The target is a CdiI immunity protein domain-containing protein from Alphaproteobacteria.

Target sequence: MGKVGRLIEIVERLSEFDEYDTIYASEPWTEDPDAMVATGLDTGRSPPEAVEAGLEYFLEIHISREVIEGWLASIEEKPSLSAVCQRLIQYAVNDA

Starting nanobody, numbered sequentially along the chain: QVQLVESGGGVVQPGRSLRLSCAASGFRLRHRYMGWYRQAPGKQRELVASIRGLRDTITYADSVKGRFTISRDNSKNTMYLQMNSLKPEDTAVYYCAKLRGDGNISNFTYWGQGTQVTVSS

The predicted pose of the binder on its target:
């Protein structure tokens, strides 16, 4: 409950996080993995709380926002939250 | 869909300058972790310069500090390497690469084809 939640919950509140922070998530990133937002160390090293929770780098907050904004601008229909979450998962898997 | 295409290599005399370009497609280059690498004959590929993150944090290899400048033009989705005061030891094939955001340099996802730089009298 504390800092570890579900990825889709983080995506729903994406605008509330610090743009310099990072999303960490448990693999496999197929649907609704455990996830948290935390401040990365140095150049993206995972912080202790993410390591202890078994979570791996997923995407930075600023990247996640940019990806969603660009995607939304390219489509005409409003996507569901699940579709937005799936778009981010696809981006993270492909690193693009 | 992701492609990186280097250009701007050539043959130049020592002391001259070249500017390399890396045109990116299939993703937005802005704020992504990107790097320039080079490989001389018989040597392993080595990092030359990188630019990463929201603050455009830049790293240079010691051998190029003060001579090379990495930059990017987000409107053209293109990264550059300005190479000044070129030396024969800068002779190599230069590659641009897209790094994964976790900062793990061995986890490159995409590489360009390379562009040859030759510095000789």
């Amino acid at each position: 409950m504390g800092k570890v939640g579900r990825l889709i919950e983080i995506v729903e509140r994406l605008s509330e996080f610090d743009e310099y922070d990072t999303i960490y998530a448990s693999e496999p990133w197929t649907e609704d993995p455990d996830a948290m937002v935390a401040t990365g160390l140095d150049t993206g090293r995972s912080p202790p709380e993410a390591v202890e929770a078994g979570l791996e780098y997923f995407l930075e907050i600023h990247i996640s926002r940019e990806v969603i904004e660009g995607w939304l601008a390219s489509i005409e229909e409003k996507p569901s939250l699940s579709a937005v979450c799936q778009r981010l998962i696809q981006y993270a898997v492909n690193d693009a | 869909q992701v492609q990186l295409v280097e250009s701007g290599g050539g043959v130049v005399q020592p002391g001259r300058s070249l500017r390399l370009s890396c045109a990116a497609s299939g993703f937005r280059l802005r704020h992504r972790y990107m790097g320039w690498y080079r490989q001389a004959p018989g040597k392993q590929r080595e990092l030359v310069a990188s630019i990463r993150g929201l603050r455009d944090t830049i790293t240079y290899a010691d051998s190029v500090k003060g001579r090379f400048t990495i930059s990017r033009d987000n409107s053209k989705n293109t990264m550059y390497l300005q190479m000044n005061s070129l030396k024969p030891e800068d002779t190599a094939v230069y590659y641009c690469a897209k790094l994964r955001g976790d900062g793990n340099i061995s986890n490159f996802t995409y590489w360009g084809q390379g562009t040859q730089v030759t510095v000789s009298s």

All structures and outcomes here are computed predictions, and none has been checked by experiment.

The first candidate, R32->K + D102->T, came out behind the starting nanobody in the prediction. In CDR1, R32 had rested against target I63, formed a salt bridge with E66 and hydrogen-bonded to Y91, while D102 in CDR3 lay against target Y57. Lysine keeps arginine's charge but lacks its broad hydrogen-bonding head, which may have mattered, although the variant could not be placed reliably. The start remained the reference, the design to beat.

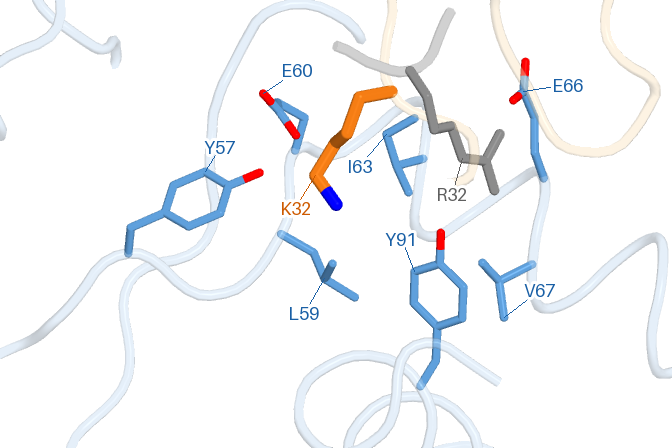
R32->K near target I63, E66 and Y91, with the old side chain in gray, the new one in orange and target residues in blue. The close-ups each come from a single predicted structure, whose polar contacts are dashed; the text counts only contacts that most of the models share.

R52->T + L54->Y, both in CDR2, was predicted to be harmful. R52 had only grazed target T43, whereas L54 nestled against target E19, Y20 and H62. A tyrosine may have been too large for that spot, but no dependable complex emerged to show it.

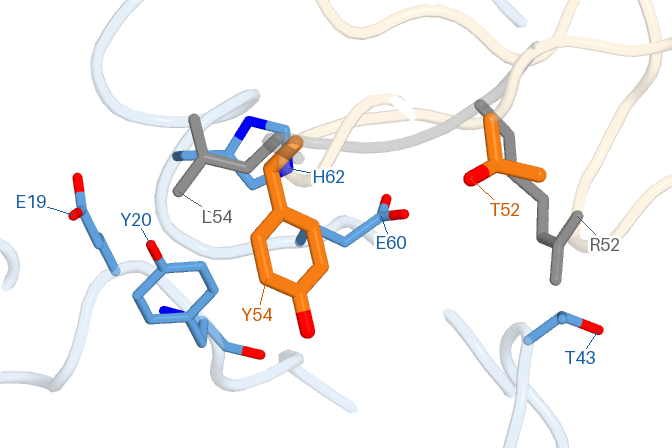
R52->T + L54->Y laid onto the reference pose, with target E19, Y20, T43 and H62.

Next came R32->Y + L99->R, which was expected to hurt. Tyrosine could not supply the charge that R32 had paired with target E66, while L99 in CDR3 had made only passing contact with target D95. The lost charge was a plausible cause, though the variant's placement was uncertain.

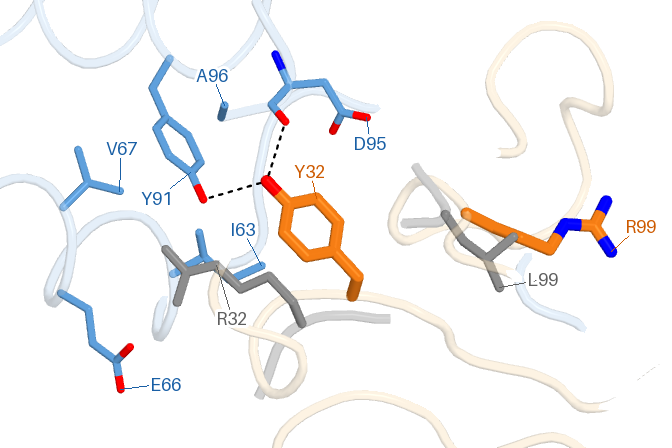
R32->Y + L99->R with target I63, E66, Y91 and D95.

R52->L + G101->L also fell behind in the prediction, with no clear binding arrangement. R52 had brushed target T43, and G101 in CDR3 had skimmed target G44, Y57 and E60. Glycine takes little room and permits unusual backbone turns, so leucine may have crowded or reshaped the loop.

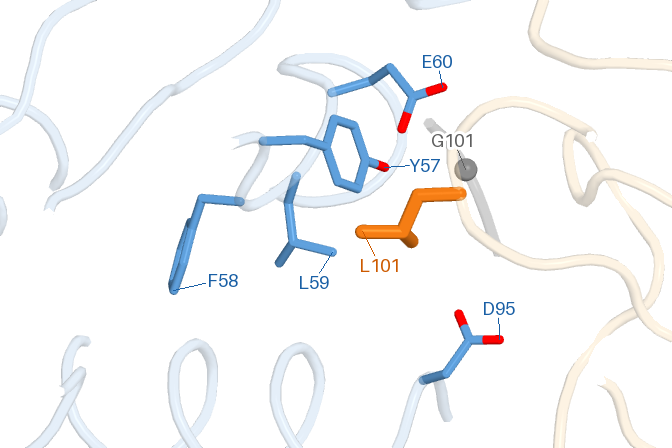
G101->L laid onto the reference pose, near target Y57 and E60.

H31->G + Y33->N came out ahead in the prediction and became the reference. In CDR1, H31 had leaned on target H62, and the glycine only brushed E60, H62 and I63. Position 33 traded a faint contact with target T43 for one with E60, and binder D102 lost its packing against target Y57. These thinner contacts did not explain the gain, though smaller residues on either side of R32 may have helped the loop settle.

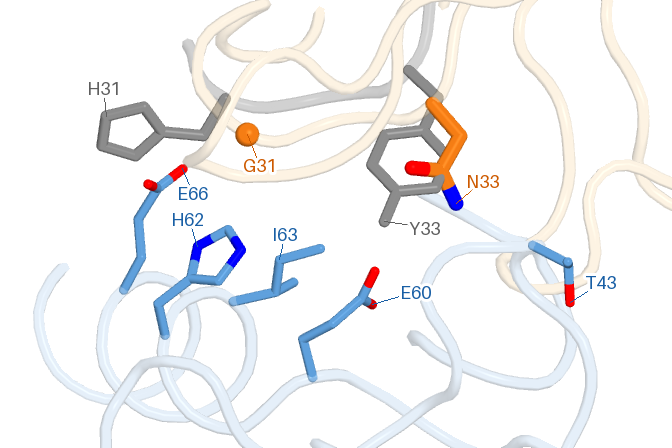
H31->G + Y33->N with target T43, E60, H62 and I63.

In CDR3, R100->H + D102->H was predicted to be very damaging. R100 had lightly touched target W29, Y57 and D95, and D102 had just reached target G44. Such sparse contacts hardly accounted for the drop, and the variant had no trustworthy pose, but replacing both charged side chains with mostly neutral rings may have unsettled the loop.

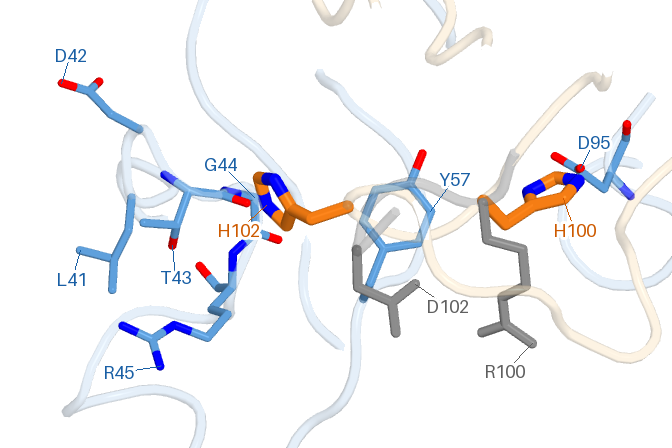
R100->H + D102->H laid onto the reference pose, with target G44, R45, Y57 and D95.

The prediction put R32->Y + R100->K far behind, without a reliable complex. The swap at 100 preserved a positive charge near target D95, while the one at 32 removed the arginine that engaged target I63, E66 and Y91. Suspicion again fell on position 32, although the pair could not separate the effects.

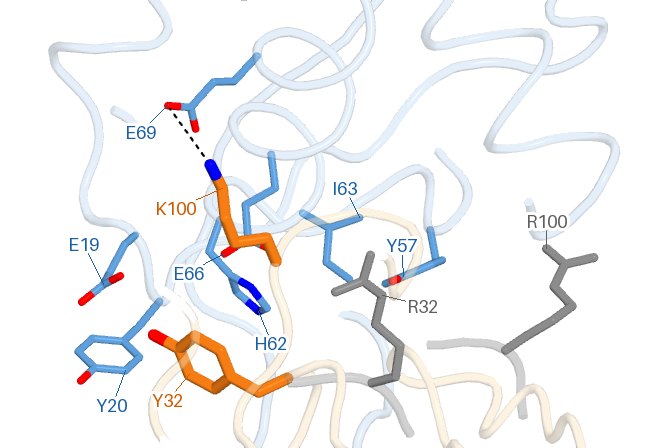
R32->Y + R100->K with target Y57, H62, I63 and E66.

R28->T + R52->Y was expected to hurt badly. In CDR1, R28 had lain against target E66 and formed a salt bridge with it, and the short, neutral threonine scarcely reached it. Position 52 exchanged a hydrogen bond to the backbone of target D42 for ring contact with T43 and G44. The new packing apparently could not make up for the polar interactions lost.

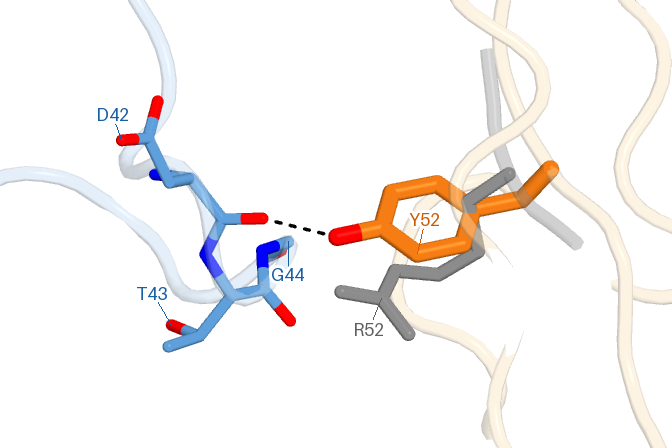
R52->Y beside target D42, T43 and G44.

With L54->Y + Y110->W, the design came out far behind in the prediction. L54 had fitted against target E19, Y20 and H62, while Y110 in CDR3 had hydrogen-bonded to the backbone of target N94 and covered D95 and A96. Both replacements added bulk at established contacts, so crowding was possible at either, but the new geometry was unresolved.

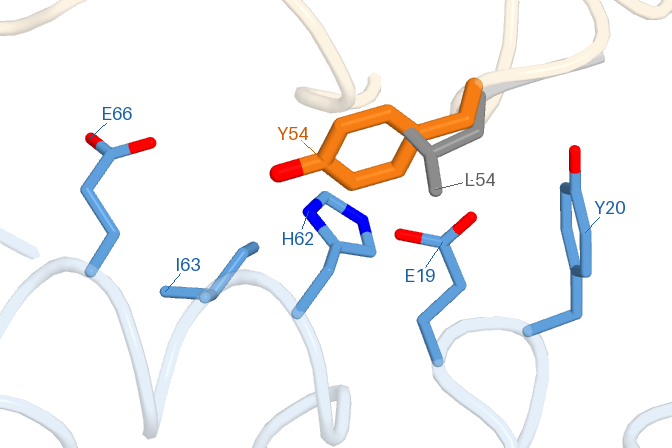
L54->Y laid onto the reference pose, facing target E19, Y20 and H62.

The single mutation L99->F was predicted to be advantageous and was carried forward. Like leucine, phenylalanine only grazed target D95, but the neighboring binder residue R100 now pressed against that aspartate. The benefit may therefore have been indirect, with the larger ring supporting CDR3 in a more suitable shape.

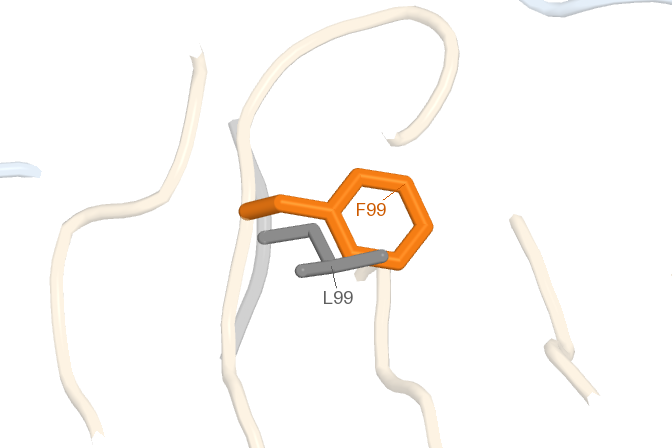
L99->F, with no target residue close enough to be drawn.

L54->Y + D102->T was predicted to be very harmful. In the reference, L54 still met target E19, Y20 and H62, and D102 now sat against target G44 and R45. Threonine removed a negative charge beside that arginine, and tyrosine again enlarged position 54. Either could have been responsible, and no convincing pose was available to decide.

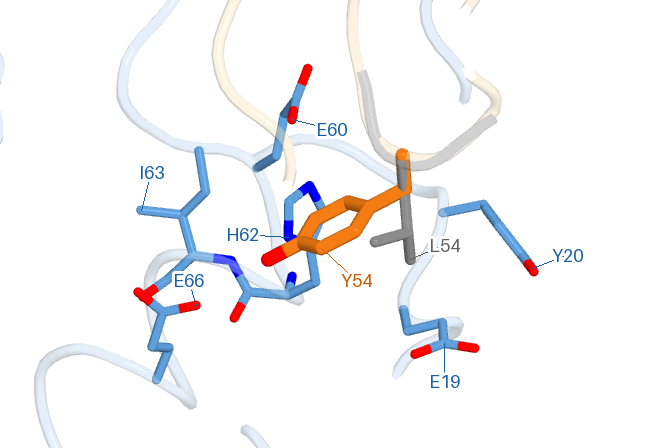
L54->Y superimposed on the reference pose, with target E19, Y20, E60 and H62.

On its own, R32->N came out far behind in the prediction. Asparagine lost the salt bridge to target E66 and the hydrogen bond to Y91, keeping only a trace of contact with I63. Binder R52 gained contact with target G44, which did not compensate. This isolated what the earlier pairs had suggested: position 32 seemed to need arginine's combination of reach, charge and hydrogen bonding.

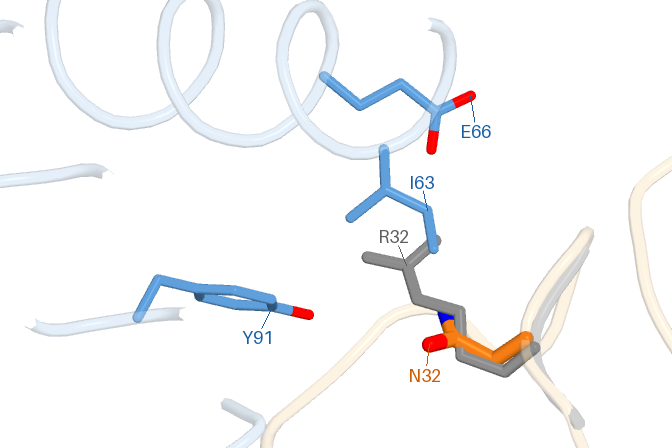
R32->N with target I63, E66 and Y91.

K98->P + R100->Y, both in CDR3, was predicted to be strongly damaging. K98 had formed a salt bridge with target D95 and a hydrogen bond to its backbone, while binder R100 had lain against target Y57 and D95 and bonded to the backbones of A92 and V93. The pair removed two positive charges beside that aspartate, and proline may also have distorted the base of the loop. With the variant's placement uncertain, neither explanation could be confirmed.

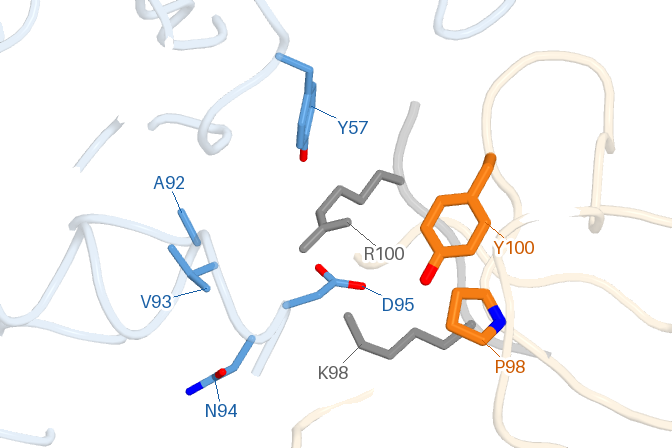
K98->P + R100->Y laid onto the reference pose, with target Y57, A92, V93 and D95.

F27->L + F108->V was expected to help greatly and became the reference. In CDR1, leucine settled against target A96, which phenylalanine had only brushed. Position 108 in CDR3 had no persistent target contact before or after. Elsewhere, binder K98 gained packing against target D95 while losing its hydrogen bond to that residue's backbone, Y110 gained contact with target A96, and D102 formed a backbone-to-backbone hydrogen bond with target G44. Smaller hydrophobic side chains may have let the loops seat better, though neither mutation could be credited alone.

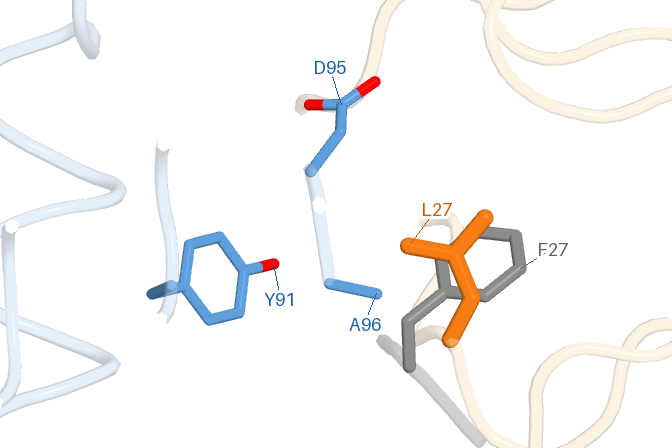
F27->L with target Y91, D95 and A96.

Y110->N was predicted to be severely damaging. Tyrosine had hydrogen-bonded to the backbone of target N94 and lain across D95 and A96, whereas asparagine hardly reached D95. Binder K98 and R100 also lost their packing against target D95, and R100 lost its hydrogen bond to the backbone of target V93. The ring thus appeared to support a whole cluster of contacts.

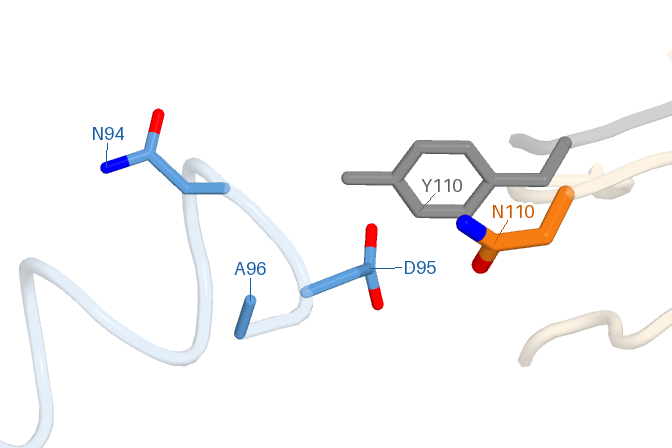
Y110->N beside target N94, D95 and A96.

G31->N landed far behind in the prediction. Where glycine had skimmed target E60, H62 and I63, asparagine rested against Y91. Meanwhile, binder R52 and D102 lost their hydrogen bonds to the backbones of target T43 and G44, respectively. Making room for the side chain may have cost the fit of the other loops.

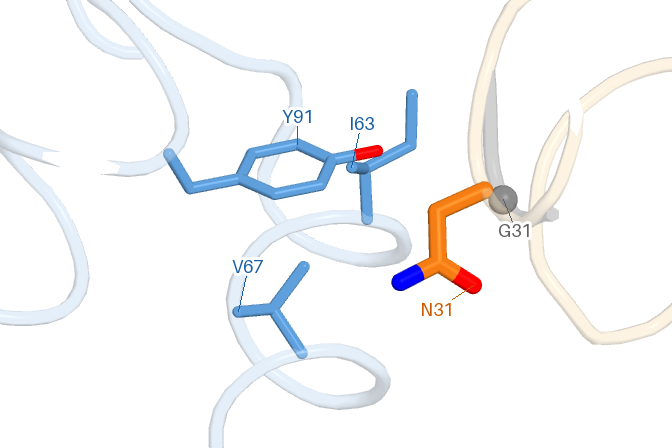
G31->N with target I63, V67 and Y91, the old binder laid onto the new pose.

The mutation G101->D was expected to hurt a great deal. The binder shifted, and position 101 went from lightly touching target G44 and Y57 to grazing target V51. The hydrogen bonds from binder R52 and D102 to target T43 and G44 disappeared, as did the packing of K98 against target D95. Aspartate's bulk or its narrower range of backbone angles may have been incompatible with the earlier fit.

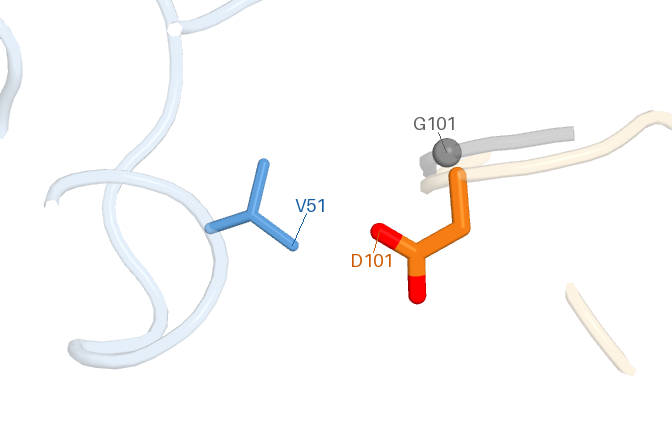
G101->D near target V51, the old binder laid onto the new pose.

R30->G + G101->V was predicted to be highly damaging. Position 30 in CDR1 made no lasting target contact in either form. Valine settled against target Y57 and binder R100 gained a salt bridge with target D95, but R100 lost its hydrogen bonds to the backbones of target A92 and V93, and R28 lost its packing against target E66. The result fitted a need for glycine at 101, although R30->G may have contributed.

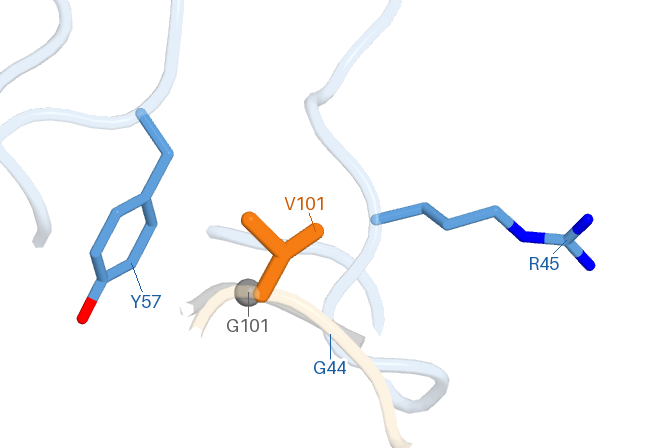
G101->V with target G44, R45 and Y57.

The best design overall carried H31->G + Y33->N + L99->F + F27->L + F108->V. It came out far ahead of the start in the prediction, with a confidently modelled interface.

Its sequence: QVQLVESGGGVVQPGRSLRLSCAASGLRLRGRNMGWYRQAPGKQRELVASIRGLRDTITYADSVKGRFTISRDNSKNTMYLQMNSLKPEDTAVYYCAKFRGDGNISNVTYWGQGTQVTVSS

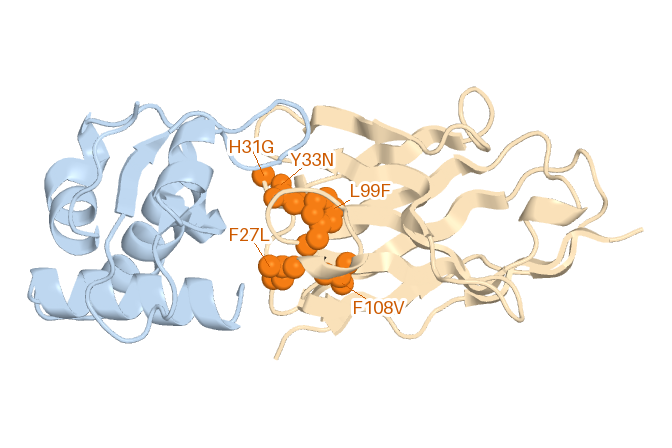
The whole final complex, with the target in pale blue, the binder in pale orange and side chains that differ from the start as orange spheres.

For this target, the predictions favored long, positively charged side chains facing its acidic E66 and D95. Binder R28 and R32 both paired with target E66, with the clearest evidence for R32, which also reached I63 and Y91. Around target D95, binder K98 supplied a salt bridge and T109 a hydrogen bond, while R100 and the aromatic Y110 bonded to the target backbone from A92 to N94. Binder L27 added contact with target A96.

Elsewhere, the favored design placed L54 against target E19, Y20 and H62, with binder R55 also on Y20. Binder R52 hydrogen-bonded to the backbone of target D42 and T43, and the acidic D102 bonded to target G44 and paired with R45. Around these contacts, the predictions preferred glycine at binder positions 31 and 101 and phenylalanine at 99, with smaller residues at 27, 33 and 108 supported only as parts of pairs. They argued against replacing R32, shrinking Y110 or adding side chains at those glycines and, less directly, against tyrosine at 54 or removing the other interface charges.